The target is an AsnC family transcriptional regulator from an unclassified Thermofilum, with the sequence: MLHVIEVRKPITAYLLATVRTGKEYETLELIRSMKGVKEALITYGLWDLVVKIEVDNLTELDKIISDIRGIEWIERTTTLIGV

The starting nanobody, numbered sequentially along its chain, is: QVQLVESGGGLVQAGGSLRLSCAASGFTFSSNSMYWYRQAPGKEREWVAAIFRTDGGTRYADSVKGRFTISRDNAKNTVYLQMNSLKPEDTAVYYCNVVMRSDDYTKTSYWGQGTQVTVSA

Predicted complex (target, then binder):
């Protein structure tokens, strides 16, 4: 029987947000250096901000999402969790 | 009910220091990220500093980095803003803030009454 190495997959998630008009760069400044945030982009279209998050588990994902959702300039969010 | 009460504002000469306090009640303080905002006359309210509930990480607006320090004391349910090397452009009403959400659509923002900081040249 071959040795099986269990590899924990990191969780990749994308948080999409609408942001108060004129506060996009201020919001990005808040987010860009947060632990677990790999990329944050101001976008055109239905969403104003897209945040790529990589963490080891759902508990850490919840913490980061909660910190981002505490920003006054964020109006609406949705989170897409990779499988 | 959630209450936030700021204090510590005042008149100070450029180069001086002030320490703001925000006493919080009516919610689980240690489970919430806390924020300082400010609003100068004729300007929109702007974010100044954040202290996150995750590991206590802090973030600062570029205009205050290196001069301001946010901290919290969970035993006293209080968040602080130490402001050093103050400039006339720091003149504003400073507000403490916490945001709570029940879902993706519902946001409740809580603000204190604000404390005035005036920096003379």
């Amino acid at each position: 029987m071959l040795h099986v190495i269990e590899v924990r997959k990191p969780i990749t998630a994308y948080l999409l947000a609408t942001v108060r008009t004129g506060k996009e760069y201020e919001t990005l400044e808040l987010i860009r250096s947060m632990k677990g945030v790999k990329e944050a982009l101001i976008t055109y279209g239905l969403w104003d901000l897209v945040v790529k998050i990589e963490v080891d588990n759902l508990t850490e994902l919840d913490k980061i999402i909660s910190d981002i959702r505490g920003i006054e300039w964020i109006e609406r969010t949705t989170t897409l969790i990779g499988v | 009910q959630v209450q936030l009460v700021e204090s510590g504002g005042g008149l100070v000469q450029a180069g001086g220091s002030l320490r703001l306090s925000c006493a919080a009640s009516g919610f689980t303080f240690s489970s919430n990220s806390m924020y300082w905002y400010r609003q100068a006359p004729g300007k929109e309210r702007e974010w100044v500093a954040a202290i996150f509930r995750t590991d206590g990480g802090t973030r600062y607006a570029d205009s205050v980095k290196g001069r301001f320090t946010i901290s919290r004391d969970n035993a006293k349910n209080t968040v602080y803003l130490q402001m050093n090397s103050l400039k006339p452009e720091d003149t504003a009403v400073y507000y403490c803030n916490v945001v709570m959400r029940s879902d993706d659509y519902t946001k409740t923002s809580y603000w204190g009454q604000g404390t005035q900081v005036t920096v003379s040249a």

All structures and binding effects described here are computed estimates that await experimental confirmation.

Under the first swap, lysine 107 to phenylalanine in the binder's CDR3, predicted binding is far worse. Lys107 hydrogen bonds to the backbone of target Glu72 and Ile74, which a phenyl ring cannot do. The variant has no reliable pose, so blaming those lost bonds is an inference. The starting design remains the parent sequence, the best so far, on which each step builds.

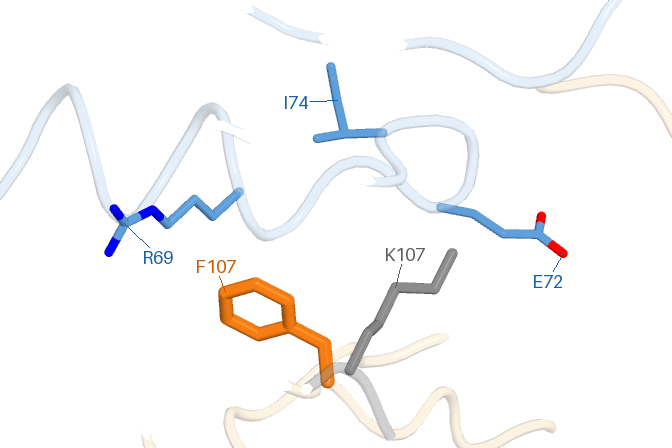
Lysine 107 (gray) to phenylalanine (orange), beside target Arg69, Glu72 and Ile74 (blue). These views use one predicted model apiece and draw its polar contacts as dashes; the text counts only contacts that most of the models share.

With threonine 54 to serine in CDR2, and arginine 101 to tryptophan and threonine 108 to serine in CDR3, predicted binding rises. Trp101 keeps the packing and backbone hydrogen bond with target Arg69 while removing a positive charge beside it. Contacts at 54 are unchanged and 108 makes no lasting ones, so relief of repulsion is a plausible, though unisolated, cause. All three swaps are carried forward.

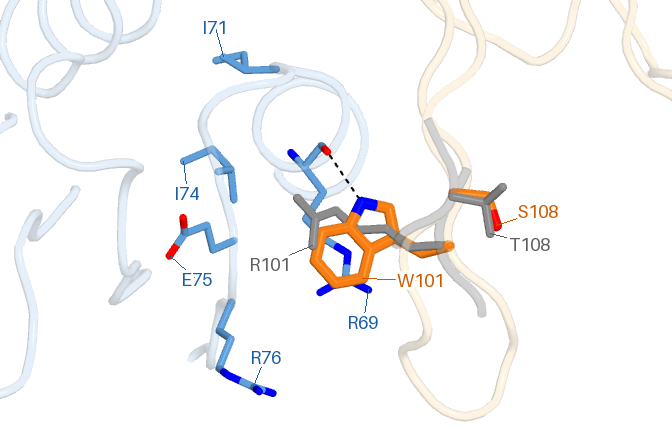
Arginine 101 to tryptophan and threonine 108 to serine, with target Arg69, Glu75 and Arg76.

If the binder takes on serine 33 to proline and tyrosine 35 to glutamine in CDR1, plus serine 109 to lysine in CDR3, its engagement is expected to be severely impaired. Pro33 loses a hydrogen bond to target Asp67, and Gln35 gives up ring packing against Gly70 and Ile71. Lys109 forms a salt bridge with target Glu72 but approaches the like-charged Arg20. Any of these may contribute.

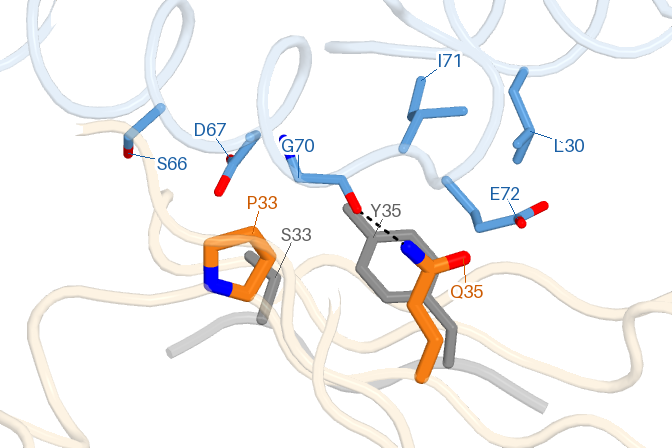
Tyrosine 35 to glutamine and serine 33 to proline, with target Asp67, Gly70 and Ile71.

The computed outcome of valine 99 to glutamine, lysine 107 to isoleucine and serine 109 to asparagine is a large loss of engagement. In the parent sequence these CDR3 residues contact target Gly70, Glu72 and Ile74. The variant cannot be placed confidently, although the first step suggests that removing Lys107 contributes.

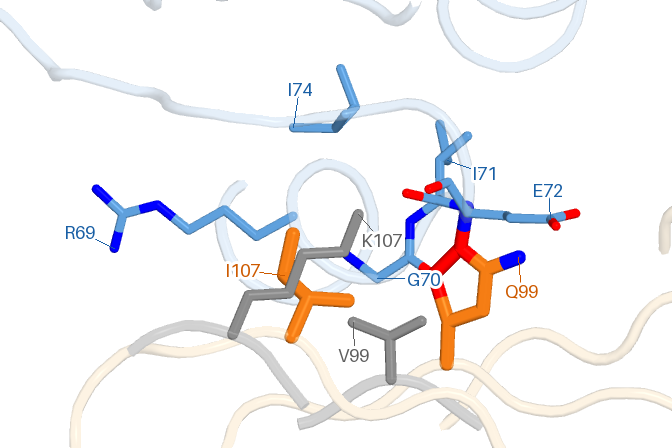
Lysine 107 to isoleucine and valine 99 to glutamine, with target Gly70, Glu72 and Ile74.

Tyrosine 35 to phenylalanine with arginine 53 to threonine is a predicted improvement. Phe35 still lies against target Gly70 and Ile71, without the hydroxyl's bond to Asp67. In CDR2, Thr53 trades a salt bridge to target Asp62 and a hydrogen bond to Ser66 for backbone and side-chain bonds to Asp67. Binder Ser54 and Asp55 also gain contacts, suggesting a better seated loop. Both swaps join the parent sequence.

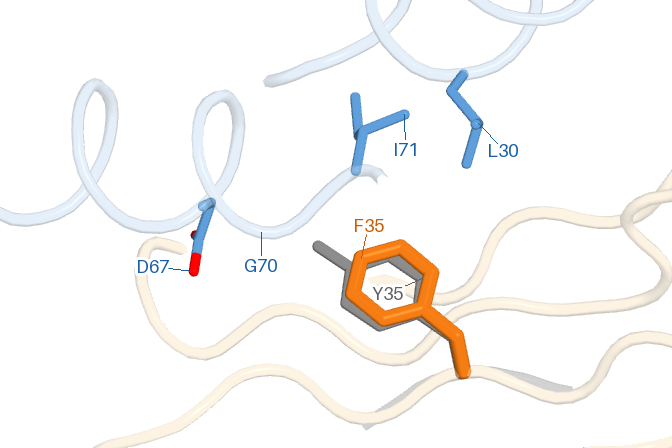
Tyrosine 35 to phenylalanine, with target Asp67, Gly70 and Ile71.

For asparagine 97 to serine, modelled binding is essentially unaltered. This CDR3 residue only grazes target Gly70 and Glu72, and the shorter serine makes no lasting contact, so there is apparently little to lose. The swap is not kept.

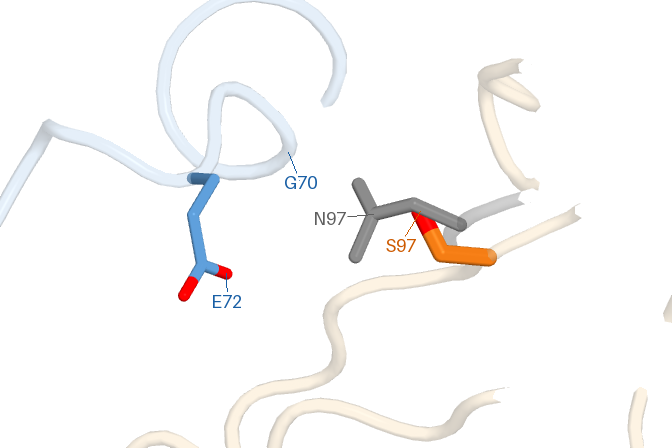
Asparagine 97 to serine, with target Gly70 and Glu72.

Under tyrosine 105 to glycine in CDR3, predicted binding is about the same. Neither residue holds a contact with the target, which probably explains why a whole ring is dispensable. The parent sequence stands.

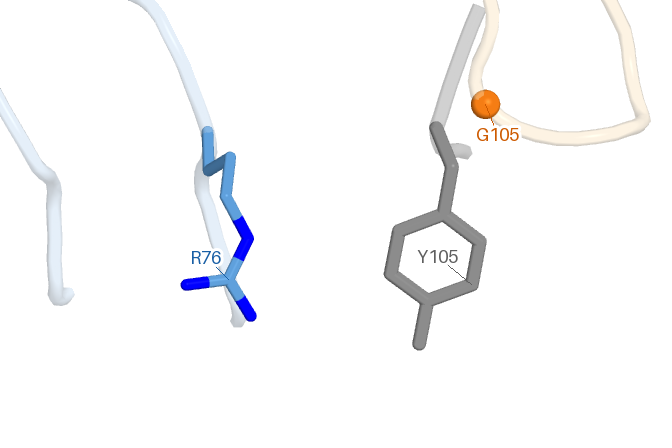
Tyrosine 105 to glycine, with target Arg76.

With phenylalanine 52 to threonine in CDR2, predicted binding stays about level. Thr52 still rests against target Asp67 but no longer reaches Met34, suggesting that the ring's contact with the methionine adds little. The parent sequence keeps Phe52.

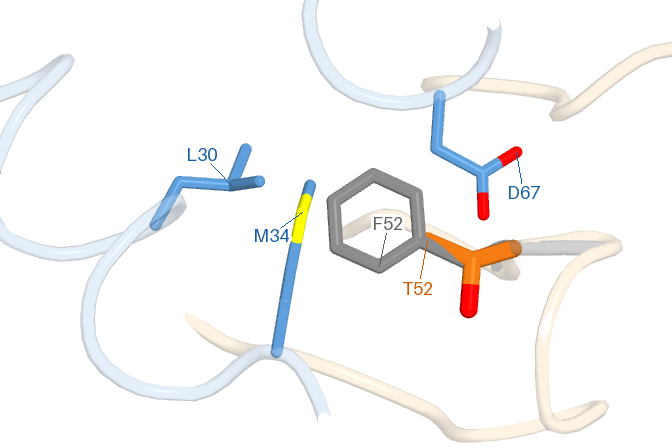
Phenylalanine 52 to threonine, with target Leu30, Met34 and Asp67.

If the binder takes on alanine 50 to glutamate in CDR2, its engagement is expected to suffer badly. Both residues only brush target Leu30, but the binder's framework loses Tyr37 packing against target Glu72 and backbone hydrogen bonds to target Lys23 and Glu26. A larger, charged group beside a leucine may displace this face of the nanobody.

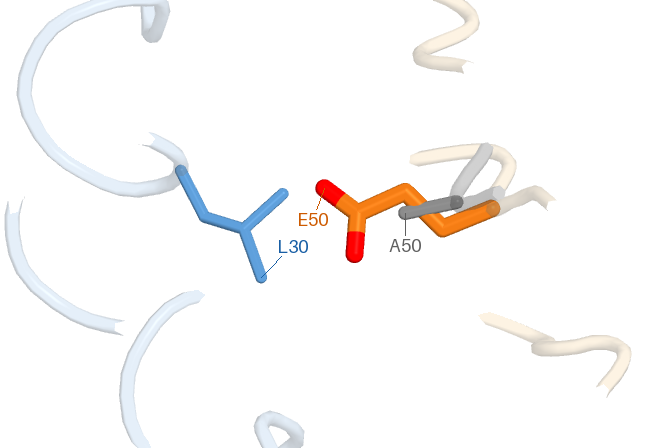
Alanine 50 to glutamate, with target Leu30.

The computed outcome of aspartate 104 to tyrosine and tyrosine 105 to histidine is no appreciable change. In CDR3, Asp104 only skims target Arg69, whereas Tyr104 lies against it and bonds to it through its own backbone. Position 105 still holds no contact. Why the added contacts bring no benefit is unclear, and neither swap is kept.

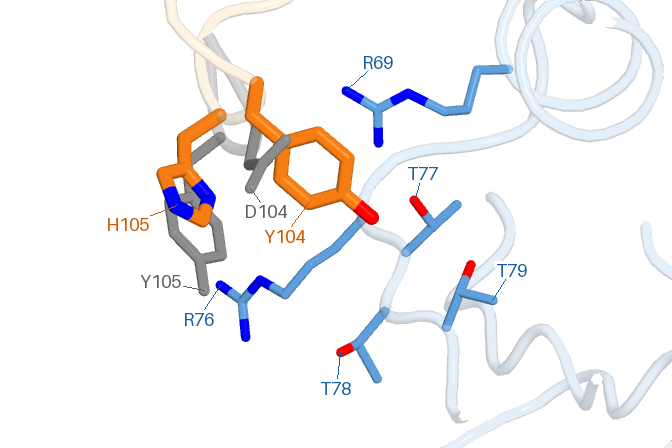
Aspartate 104 to tyrosine and tyrosine 105 to histidine, with target Arg69, Arg76 and Thr77.

Serine 54 to valine is a predicted improvement. Val54 gives up the hydroxyl's bond to target Asp67 but keeps the backbone bond, and stays against Lys63 and Ile64. A wholly nonpolar side chain probably suits the isoleucine and the lysine's hydrocarbon stem. Elsewhere, binder Trp47 replaces Tyr37 against target Trp73, Tyr37 leaves target Glu72, and binder Arg59 meets target Leu30. The swap is carried forward.

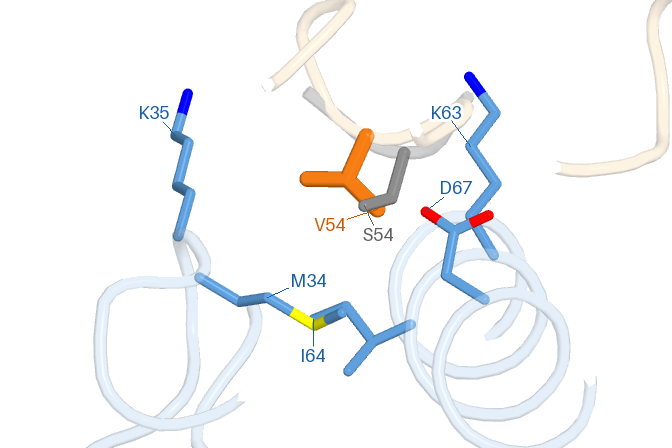
Serine 54 to valine, with target Lys63, Ile64 and Asp67.

For phenylalanine 35 to leucine, valine 99 to threonine and lysine 107 to tyrosine, modelled binding is greatly impaired. All three new residues make only glancing contact, loosening the packing against target Gly70 and Ile71 and removing the bonds to the backbone of Glu72 and Ile74. New contacts from binder Tyr37 and Arg45 to target Glu72 evidently do not compensate.

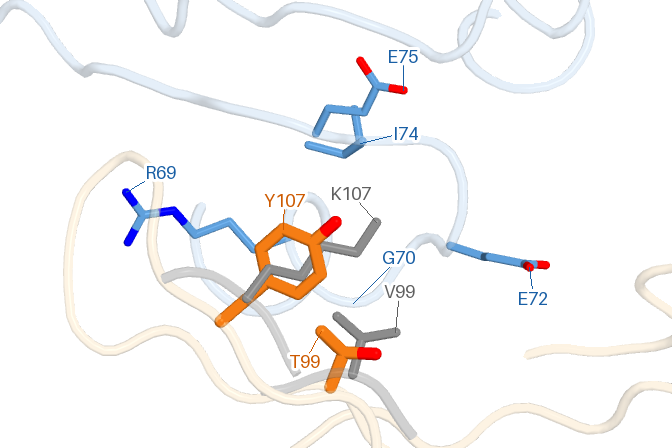
Lysine 107 to tyrosine and valine 99 to threonine, with target Gly70, Glu72 and Ile74.

Under phenylalanine 35 to isoleucine, phenylalanine 52 to arginine and lysine 107 to alanine, predicted binding is far worse. These swaps remove two rings that rest against target Ile71, along with the lysine's hydrogen bonds. No dependable pose emerges, and the loss cannot be divided among them.

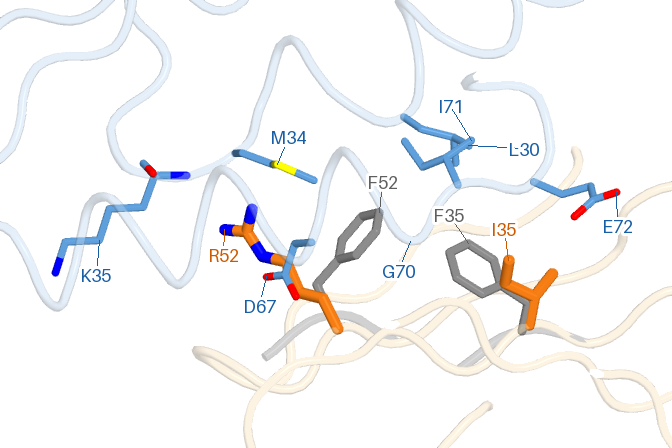
Phenylalanine 52 to arginine and phenylalanine 35 to isoleucine, laid onto the parent sequence's pose, with target Met34, Asp67, Gly70 and Ile71.

With threonine 53 to phenylalanine in place, predicted binding falls sharply. Thr53 sits against target Asp67 and bonds to it twice, whereas Phe53 scarcely reaches Ser66 and Asp67. Neighbouring Val54 also loses target Ile64. The ring has no hydroxyl to offer and is probably too bulky to let the loop sit close.

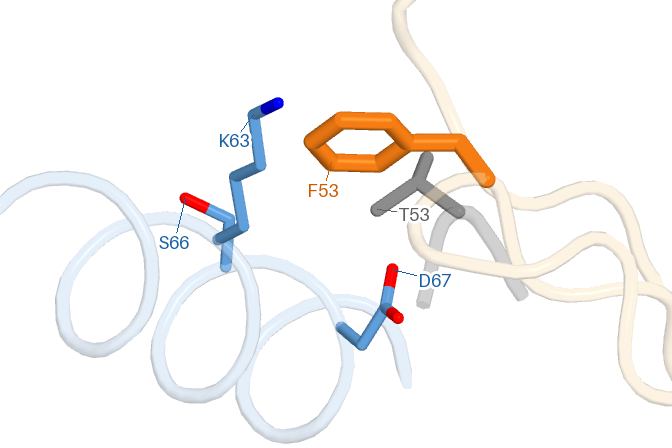
Threonine 53 to phenylalanine, with target Lys63, Ser66 and Asp67.

If the binder takes on phenylalanine 52 to glutamate, valine 54 to serine and valine 99 to aspartate, its engagement is expected to be much weaker. The variant's pose is uncertain. In the parent sequence, however, Phe52 touches target Met34, Asp67 and Ile71, and Val99 covers Gly70, so the same pose would presumably bury two acids, one beside an aspartate. Ser54 also undoes an earlier gain.

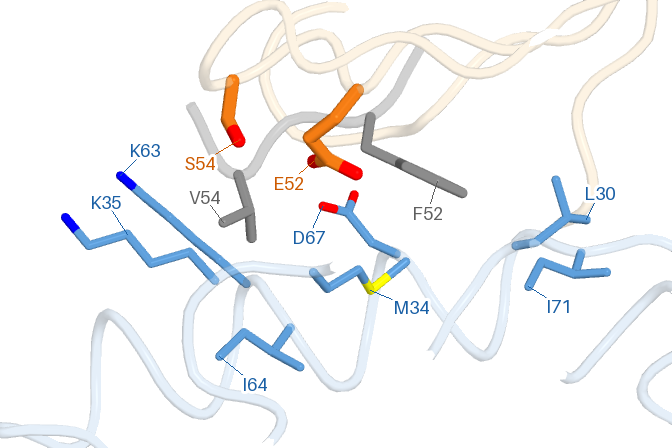
Phenylalanine 52 to glutamate and valine 54 to serine, laid onto the parent sequence's pose, with target Met34, Ile64, Asp67 and Ile71.

The computed outcome of phenylalanine 35 to tyrosine is a loss of engagement. Tyr35 keeps the packing against target Gly70 and Ile71 and adds hydrogen bonds to their backbone, so the contacts alone do not explain the result. Burying the hydroxyl may cost more in lost hydration than those bonds repay.

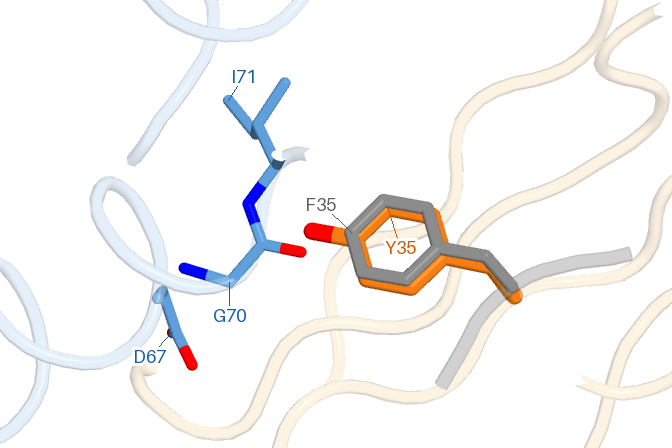
Phenylalanine 35 to tyrosine, with target Asp67, Gly70 and Ile71.

Asparagine 32 to histidine, together with phenylalanine 35 to tyrosine and valine 54 to serine, is a predicted impairment. Position 32 in CDR1 holds no contact either way. Tyr35 and Ser54 regain hydrogen bonds to target Asp67, but each has already fared worse than its nonpolar counterpart in a single swap, making them the likelier causes.

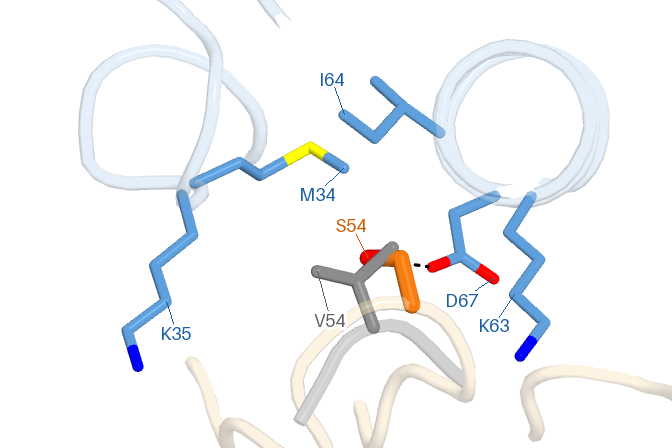
Valine 54 to serine, with target Lys63, Ile64 and Asp67.

For tryptophan 101 to tyrosine, modelled binding is greatly impaired. Trp101 spans target Arg69, Glu75 and Arg76 and bonds to the backbone of Arg69. Tyr101 retains only the packing against Arg69, and binder Asp103 loses its own bond to that residue. The larger indole appears to cover this patch in a way a single ring cannot.

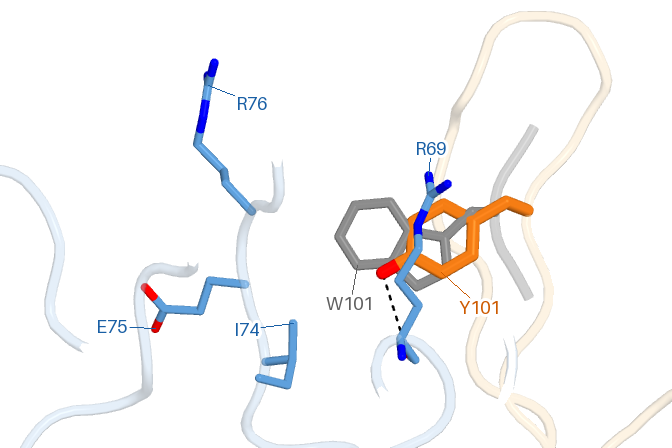
Tryptophan 101 to tyrosine, with target Arg69, Glu75 and Arg76.

The best design overall carries tyrosine 35 to phenylalanine, arginine 53 to threonine, threonine 54 to valine, arginine 101 to tryptophan and threonine 108 to serine. Its interface is confidently modelled, and it is predicted to bind far better than the starting nanobody. Its sequence is: QVQLVESGGGLVQAGGSLRLSCAASGFTFSSNSMFWYRQAPGKEREWVAAIFTVDGGTRYADSVKGRFTISRDNAKNTVYLQMNSLKPEDTAVYYCNVVMWSDDYTKSSYWGQGTQVTVSA

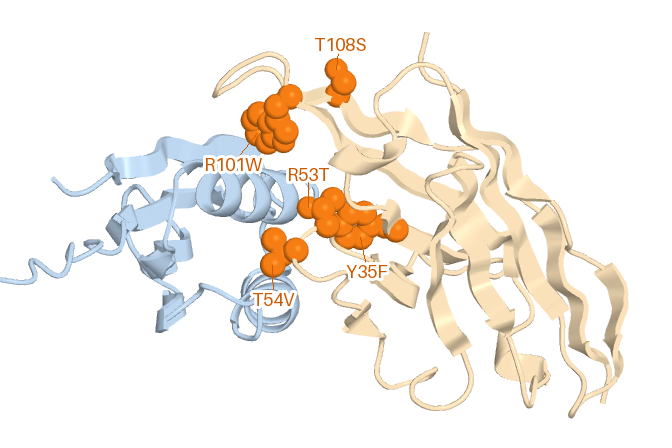
The final complex, with the target in pale blue, the binder in pale orange and the side chains that differ from the start as orange spheres.

The predictions favor a binder that covers the target from Lys63 to Arg76 with nonpolar side chains and a few well placed hydrogen bonds. For packing, they prefer phenylalanine at 35 against target Gly70 and Ile71, valine at 54 against Lys63 and Ile64, and tryptophan at 101 across Arg69, Glu75 and Arg76. For hydrogen bonds, they prefer a small threonine at 53 facing target Asp67 and lysine at 107 reaching the backbone of Glu72 and Ile74. Binder Val99 and Ser109 seem worth keeping, though neither is varied alone, while positions 97, 104 and 105 tolerate the swaps tried and 52 accepts threonine. The predictions disfavor replacing Lys107, a hydroxyl at 35 or 54, a bulky ring at 53, a smaller ring at 101 and glutamate at 50, and, less certainly, charge at 52 or polarity at 99.